User: The target is a peroxiredoxin from unclassified Halobacteriales: MISEGDTIPSVTQPLVGEEIAPVSVRSLSDGPLVLAFFPGAFTSVCTHEMASLDERHDELIPAGGRLVGVSVDAPFALRAFRDELELSFALLSDSTRELVRACELTTDHEAVGVDEIAQRAVVVADSTGTVSYVDVVAPSTEPDYDALLAAVAATN

The starting design is a 68-residue minibinder: SRYGLGGRPPADATAEEYDAASLVLIQVKRLRRAGVSLPEIARQLYAYFDRNYPDMPELRAAVDDVLR

Here is the predicted structure of the unmutated complex.
């Protein structure tokens, strides 16, 4: 499992913002990088989590930083999700599971028969791509947003 | 508050309660971006929730919490 002191994996995936384009995840860390991993777009807890992160976006990322949501959904589903919630931050499509596997942040949804979806987690990395904070929670539990705010403030 | 700007829903919240909290956050954001005043946002959200979610009276309180 990804831990403090690890380096963000060198993985290229579609970034869903104003446009959809492939990006290296490592290239996103030109300041503190927050990766918010979530199990799936349009599910109840994920929807509330992304809306809640958007409410806190300016507070979380005061200067030079970036917040990116990550799931294994296809980029077109993530575009619809981002548009529906009017998120101010981008979403990363890890539909190949390359990033979630490299971070060891996978879980299975046996009830619906989907394997290797993202665990609900928040990973903060500094501008060199070194992980400074990890919060992994149960699928039904949202991250500790106050602890996340403190962790980002402490990350350069 | 249960679904206010600073809080996360409790661990025992149902999917319907999560959906309601999300709707308040998203719709308040949309209406504020459209330049709608806070009293008018409340009025529009009450009418929307009364029409579409008549069995969830707690949505009025959730709107009040977000707009506080």
């Amino acid at each position: 499992m990804i831990s403090e002191g690890d380096t963000i994996p060198s993985v290229t995936q579609p970034l869903v913002g104003e446009e959809i384009a492939p990006v290296s995840v490592r290239s996103l860390s030109d300041g503190p990088l927050v990766l918010a991993f979530f199990p799936g777009a349009f599910t109840s807890v994920c929807t509330h989590e992304m809306a809640s992160l958007d409410e806190r976006h300016d507070e979380l990322i005061p200067a030079g930083g970036r917040l990116v949501g990550v799931s294994v959904d296809a980029p077109f589903a993530l575009r619809a999700f981002r548009d529906e919630l009017e998120l101010s931050f981008a979403l990363l499509s890890d539909s190949t599971r390359e990033l979630v596997r490299a971070c060891e942040l996978t879980t299975d949804h046996e009830a619906v028969g989907v394997d290797e979806i993202a665990q609900r987690a928040v990973v903060v990395a500094d501008s060199t791509g070194t992980v400074s904070y990890v919060d992994v929670v149960a699928p039904s539990t949202e991250p500790d947003y106050d602890a996340l705010l403190a962790a980002v403030a402490a990350t350069n | 508050s249960r679904y206010g700007l600073g809080g996360r829903p409790p661990a025992d919240a149902t999917a319907e309660e999560y959906d309601a909290a999300s709707l308040v956050l998203i719709q308040v954001k949309r209406l504020r971006r459209a330049g709608v005043s806070l009293p008018e946002i409340a009025r529009q959200l009450y009418a929307y929730f009364d029409r579409n979610y008549p069995d969830m009276p707690e949505l009025r309180a959730a709107v009040d919490d977000v707009l506080r």

Where do they meet?

Advisor: The binder's opening loop and first helix cover a patch around target H48, bordered by the target's acidic D54, E55, E84, E86 and E142. All structures and binding changes here are computed predictions, not observations.

User: The first candidate is G6L, in the loop, where the glycine backbone hydrogen-bonds to target R56. What does it do to the interaction?

Advisor: Nothing notable is predicted, so the starting design remains the baseline. Leucine finds no lasting contact, and binder L5 leaves target E55, suggesting these loop contacts are dispensable.

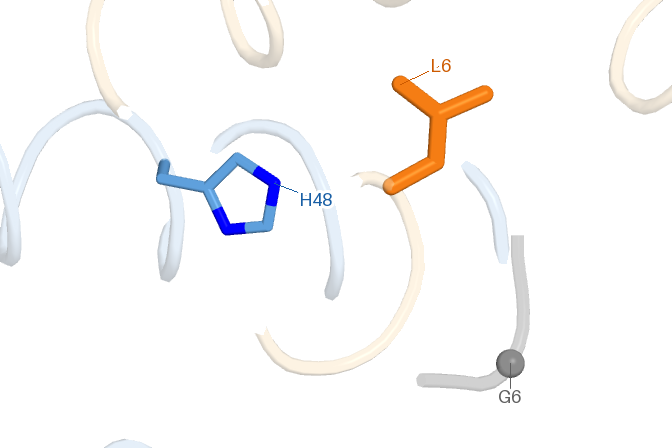
G6L near target H48, with the old binder overlaid on the new pose, the old side chain gray, the new orange and target residues blue. Throughout, dashed lines are the polar contacts of just the one model drawn; the text follows the consensus of the predictions, so the two can differ.

User: In the first helix, binder D19 hydrogen-bonds to target S44, and L25 rests against target H48 and A51. True or false: D19F/L25I and the baseline bind about equally?

Advisor: False; predicted binding is worse, with no reliable placement on the target. Losing the hydrogen bond or putting a beta-branched residue in the helix could be responsible.

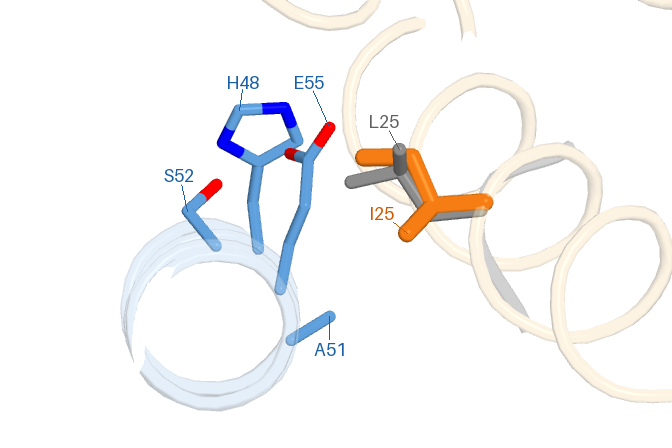
L25I beside target H48, A51, S52 and E55.

User: Binder K29, in the same helix, forms a salt bridge with target D54, hydrogen-bonds to the target's L85 and E86 backbones, and leans on E86. Would K29F hurt the grip?

Advisor: Yes, it is expected to weaken binding. The new contacts are uncertain, but phenylalanine offers neither charge nor side-chain hydrogen bonds, which probably matters beside these acids.

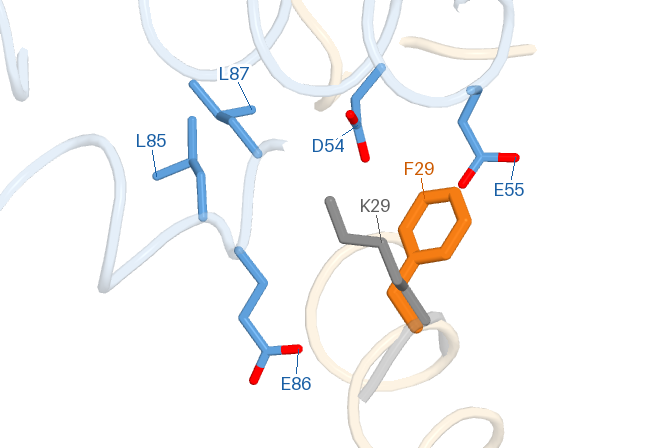
K29F overlaid on the baseline pose, near target D54, L85 and E86.

User: Along that helix, Y18 nestles against target S44, V45, H48 and E142, while R33 bonds to target E86's carboxylate and backbone. What does Y18F/R33W do?

Advisor: It loosens the modelled interaction, and no dependable arrangement emerges. A hydroxyl and a positive charge disappear together, so either loss might contribute.

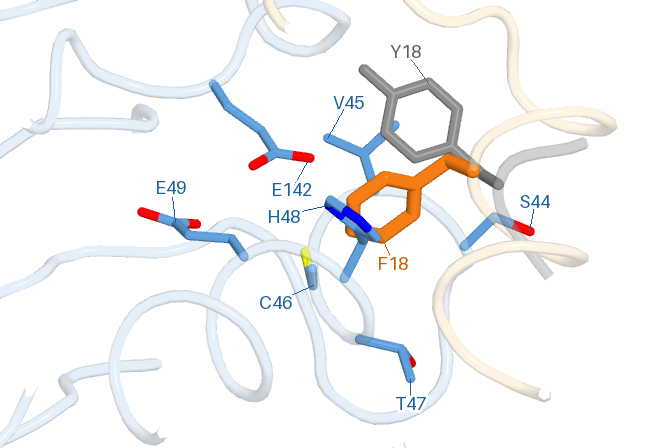
Y18F overlaid on the baseline pose, near target S44, V45, H48 and E142.

User: A15M/R33K changes that same arginine and a first-helix alanine that grazes target S44. Is it true that binding stays about equal?

Advisor: No, computed binding is worse, and the binder's position is unclear. Lysine keeps the charge, so its different bonding geometry or methionine's bulk may be the cause.

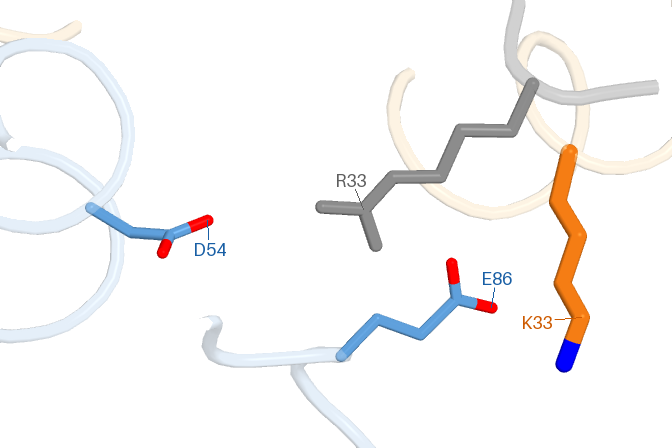
R33K beside target D54 and E86.

User: Would K29W, replacing the lysine paired with target D54, hurt the grip?

Advisor: Yes, the prediction is weaker binding, without a settled complex. A larger ring apparently cannot replace lysine's charged tip either.

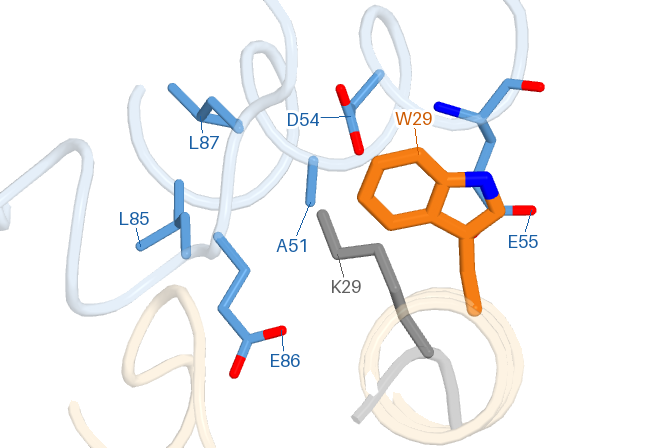
K29W overlaid on the baseline pose, near target A51, D54 and E86.

User: In the binder's loop, L5 lies against target E55, and its backbone hydrogen-bonds to target R56. Say what L5P does.

Advisor: The predicted interaction holds, and the baseline stays. Proline has no steady partner and binder G6 loses target R56, while binder R33 gains a salt bridge to target D54. These shifts may offset each other.

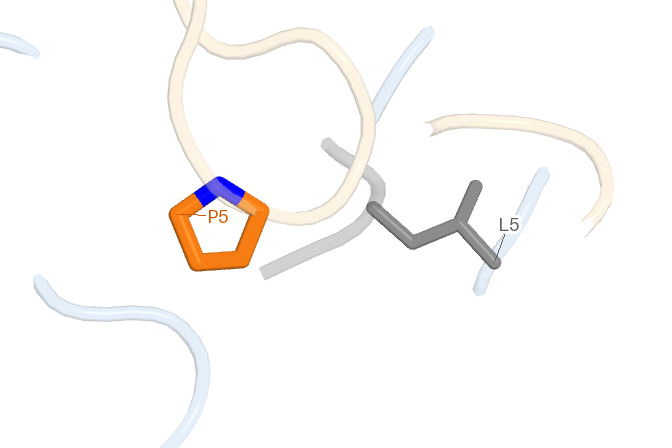
L5P, with the old binder overlaid on the new pose.

User: Y18F alone alters the ring lying against target S44, V45, H48 and E142. Claim: it binds about as well as the baseline.

Advisor: False; it is predicted to bind worse and cannot be placed reliably. The hydroxyl seems to matter, although the baseline's contacts, which show only packing here, do not explain why.

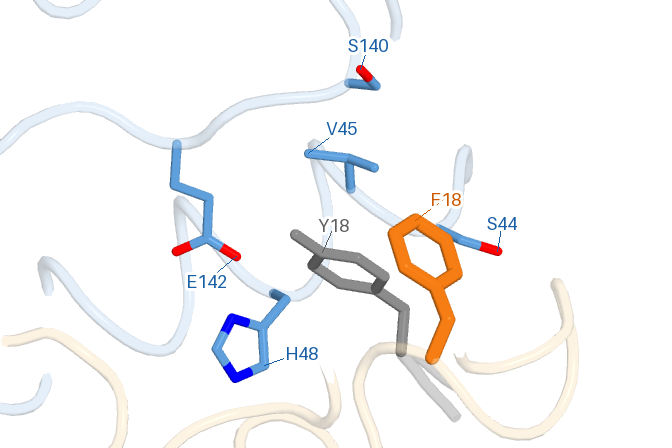
Y18F overlaid on the baseline pose, near target H48, S140 and E142.

User: L5Y/R33H replaces the leucine beside target E55 and the arginine paired with target E86. Would the grip suffer?

Advisor: No, binding is expected to hold steady, leaving the baseline unchanged. Tyrosine makes no lasting contact, histidine only brushes target E86, and binder G6 loses target R56. The R33 salt bridge appears dispensable, at least in this combination.

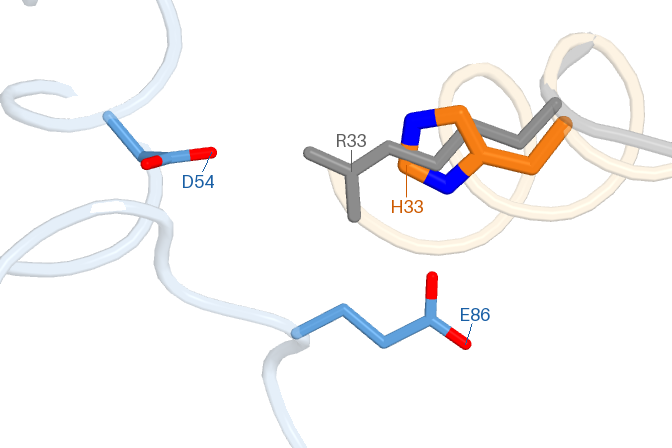
R33H beside target D54 and E86.

User: First-helix R30 forms salt bridges with target E84 and E86, hydrogen-bonding to the former's backbone and resting on the latter. What does R30F do?

Advisor: It loosens the predicted interaction and leaves the docking uncertain. A nonpolar ring is probably a poor partner for two carboxylates.

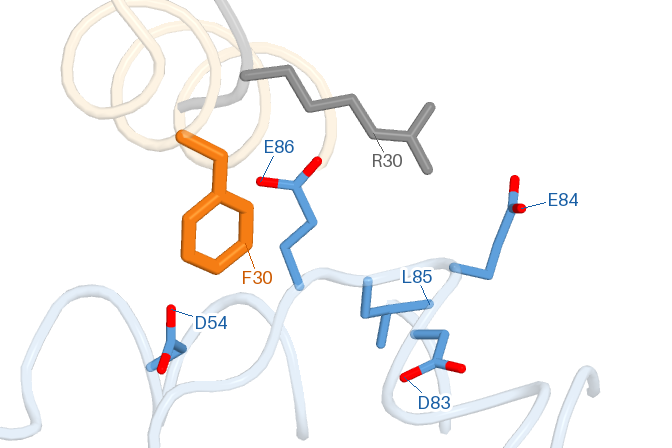
R30F overlaid on the baseline pose, near target E84, L85 and E86.

User: L5I/K29Y changes the binder residues touching target E55 and D54, respectively. True or false: binding is about equal?

Advisor: False; modelled binding is worse, with no trustworthy contacts to inspect. The earlier single changes make the lost lysine the likelier cause, though isoleucine's effect is not isolated.

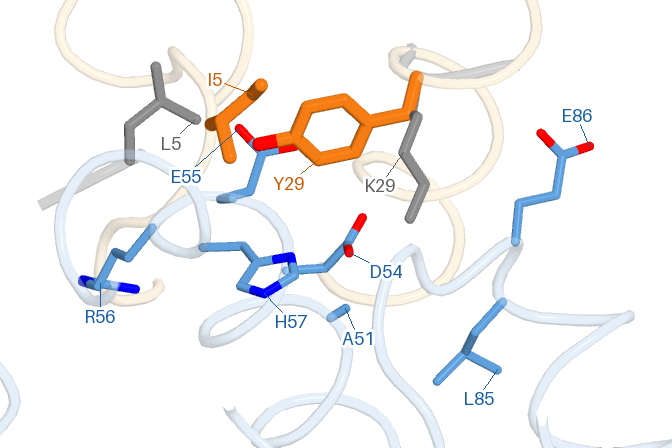
L5I/K29Y overlaid on the baseline pose, near target D54, E55, R56 and E86.

User: Would K29E, reversing the charge that faces target D54 and E86, hurt the grip?

Advisor: Yes, computed binding weakens, and no clear bound arrangement appears. Repulsion is plausible, but what every replacement here shares is loss of the amine that bridges a carboxylate and backbone oxygens.

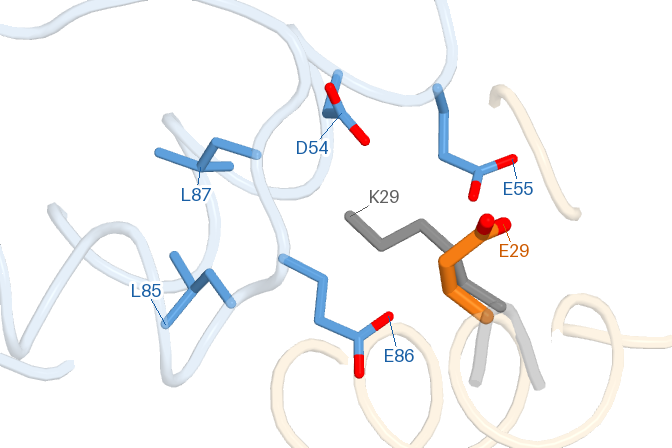
K29E overlaid on the baseline pose, near target D54, E55 and E86.

User: Binder A21, in the first helix, just skims target H48. What does A21Y do?

Advisor: It greatly tightens the predicted interaction and becomes the baseline. Tyrosine still only skims target H48, but binder Y18 gains a hydrogen bond to target E142. The new ring may steady its neighbor one helical turn away, though the contacts hardly explain so large a gain.

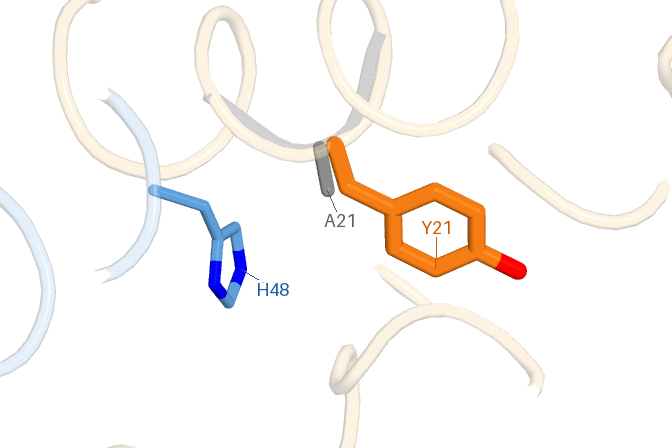
A21Y beside target H48.

User: G4F/K29F replaces a loop glycine with no regular partner and the lysine bonded to target D54. Claim: it roughly matches the new baseline.

Advisor: False; predicted binding is far worse, and the placement is unreliable. This fits the earlier K29F result, although G4F could add to the damage.

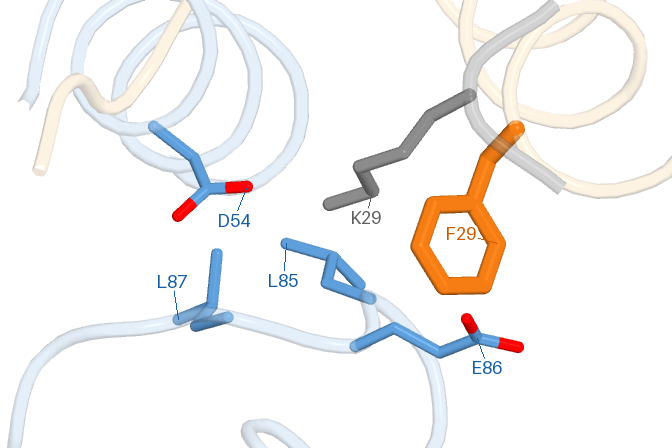
K29F overlaid on the baseline pose, near target D54, L85 and E86.

User: Binder Y18 now combines its packing with that hydrogen bond to target E142. Would Y18W hurt the grip?

Advisor: Yes, a large loss is predicted, with no well-defined complex. Tryptophan is bulkier and, like phenylalanine, lacks the hydroxyl, so the site probably prefers tyrosine's shape and bonding.

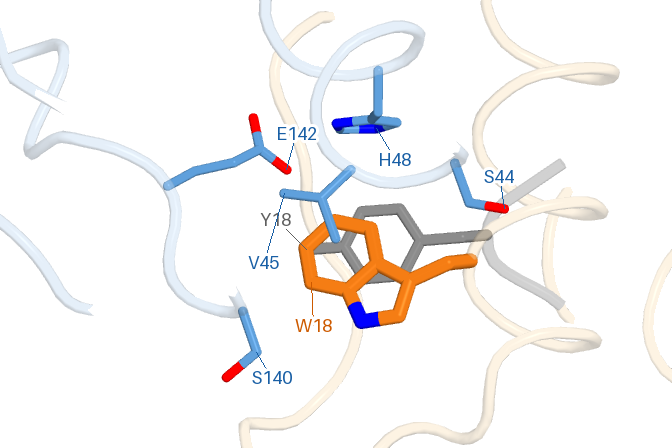
Y18W among target S44, V45, H48, S140 and E142.

User: Loop residue P9 rests on target H48, while L38, in the binder's second helix, has no stable target contact. Say what P9L/L38D does.

Advisor: It tightens the modelled interaction, and both changes join the baseline. L9 keeps the H48 packing and adds a backbone hydrogen bond to target E142, plausibly because leucine has the amide hydrogen proline lacks. D38 makes no steady contact.

Binder R8 now touches target D144, binder Y18 moves its hydrogen bond from target E142 to the S140 backbone, and binder L25 trades target H48 for E55. Neither change can be credited alone.

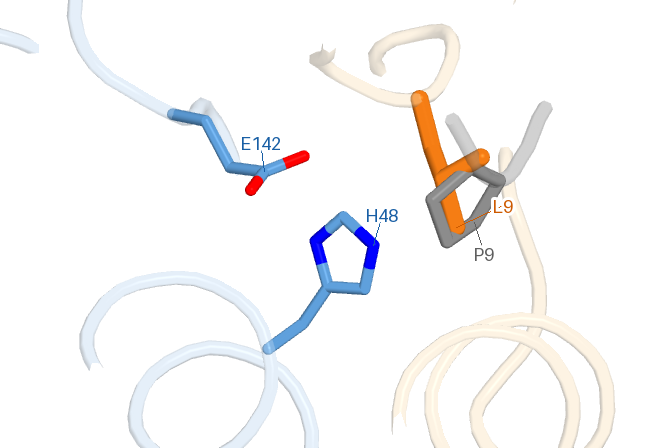
P9L beside target H48 and E142.

User: Binder R51, in the second helix, has no consistent target partner. True or false: R51E binds about as well as the baseline?

Advisor: True, as predicted, and the change is not kept. Glutamate also finds no partner, so the charge here probably matters little.

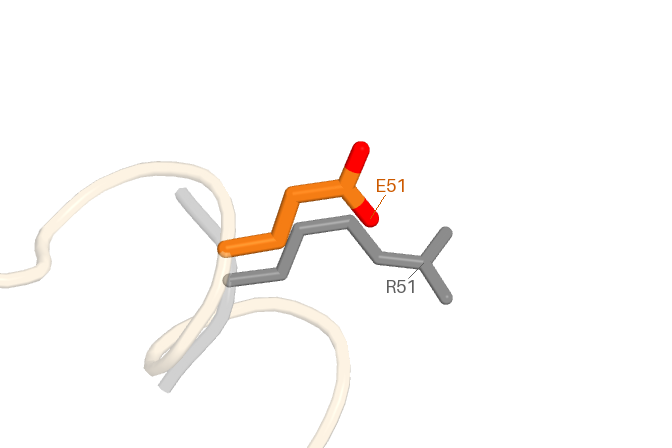
R51E on the binder.

User: In this baseline, loop residue L5 no longer has a steady target contact. Would L5P hurt the grip here?

Advisor: No, it improves predicted binding and is kept. Proline itself holds nothing, but binder G7 gains a backbone hydrogen bond to target R56, and binder R33 a salt bridge to target D54. Binder R2, Y18 and S22 lose their respective salt bridge, hydrogen bond and packing with target E55, S140 and H48.

Proline may stiffen the loop in a useful shape. Since it was neutral earlier, its benefit seems to depend on the intervening changes.

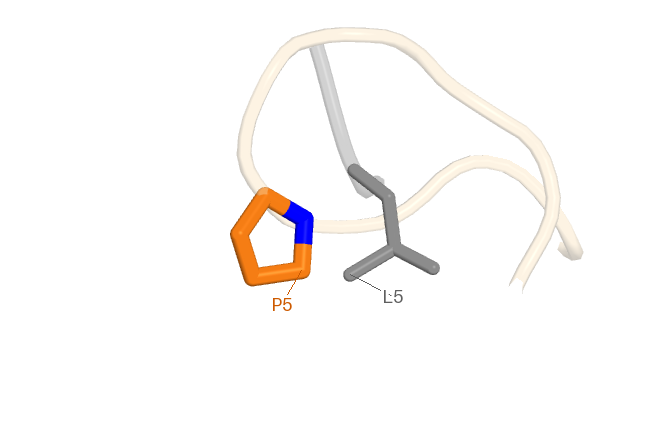
L5P on the binder.

User: Which design is best overall?

Advisor: The one carrying L5P/P9L/A21Y/L38D, which has a confidently modelled interface and is predicted to bind far better than the start. Its sequence is: SRYGPGGRLPADATAEEYDAYSLVLIQVKRLRRAGVSDPEIARQLYAYFDRNYPDMPELRAAVDDVLR

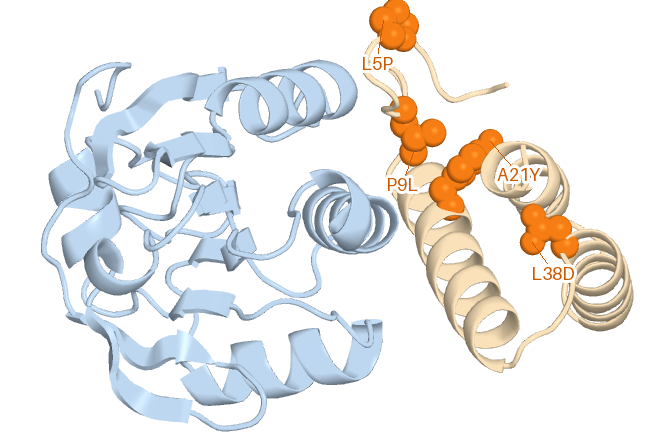
The whole final complex, with the target pale blue, the binder pale orange and side chains that differ from the start as orange spheres.

User: What does this target want from a binder?

Advisor: The predictions favor a helix with tyrosine at 18 against target S44, V45, H48 and E142, and positive side chains at 29 and 30 facing target D54 and E86. Between them, binder D19 and S22 hydrogen-bond to target S44 and H48, while nonpolar L25 and I26 cover target A51 and L85, though none of those four is tested alone.

They also favor tyrosine at binder position 21, despite its light contact, and a loop whose backbone can reach target R56, E142, Y145 and D146. Proline at 5 helps once A21Y and the P9L/L38D pair are present.

The changes they argue against are phenylalanine or tryptophan at binder position 18, aromatic or acidic residues at 29, and phenylalanine at 30, along with the combinations D19F/L25I and A15M/R33K.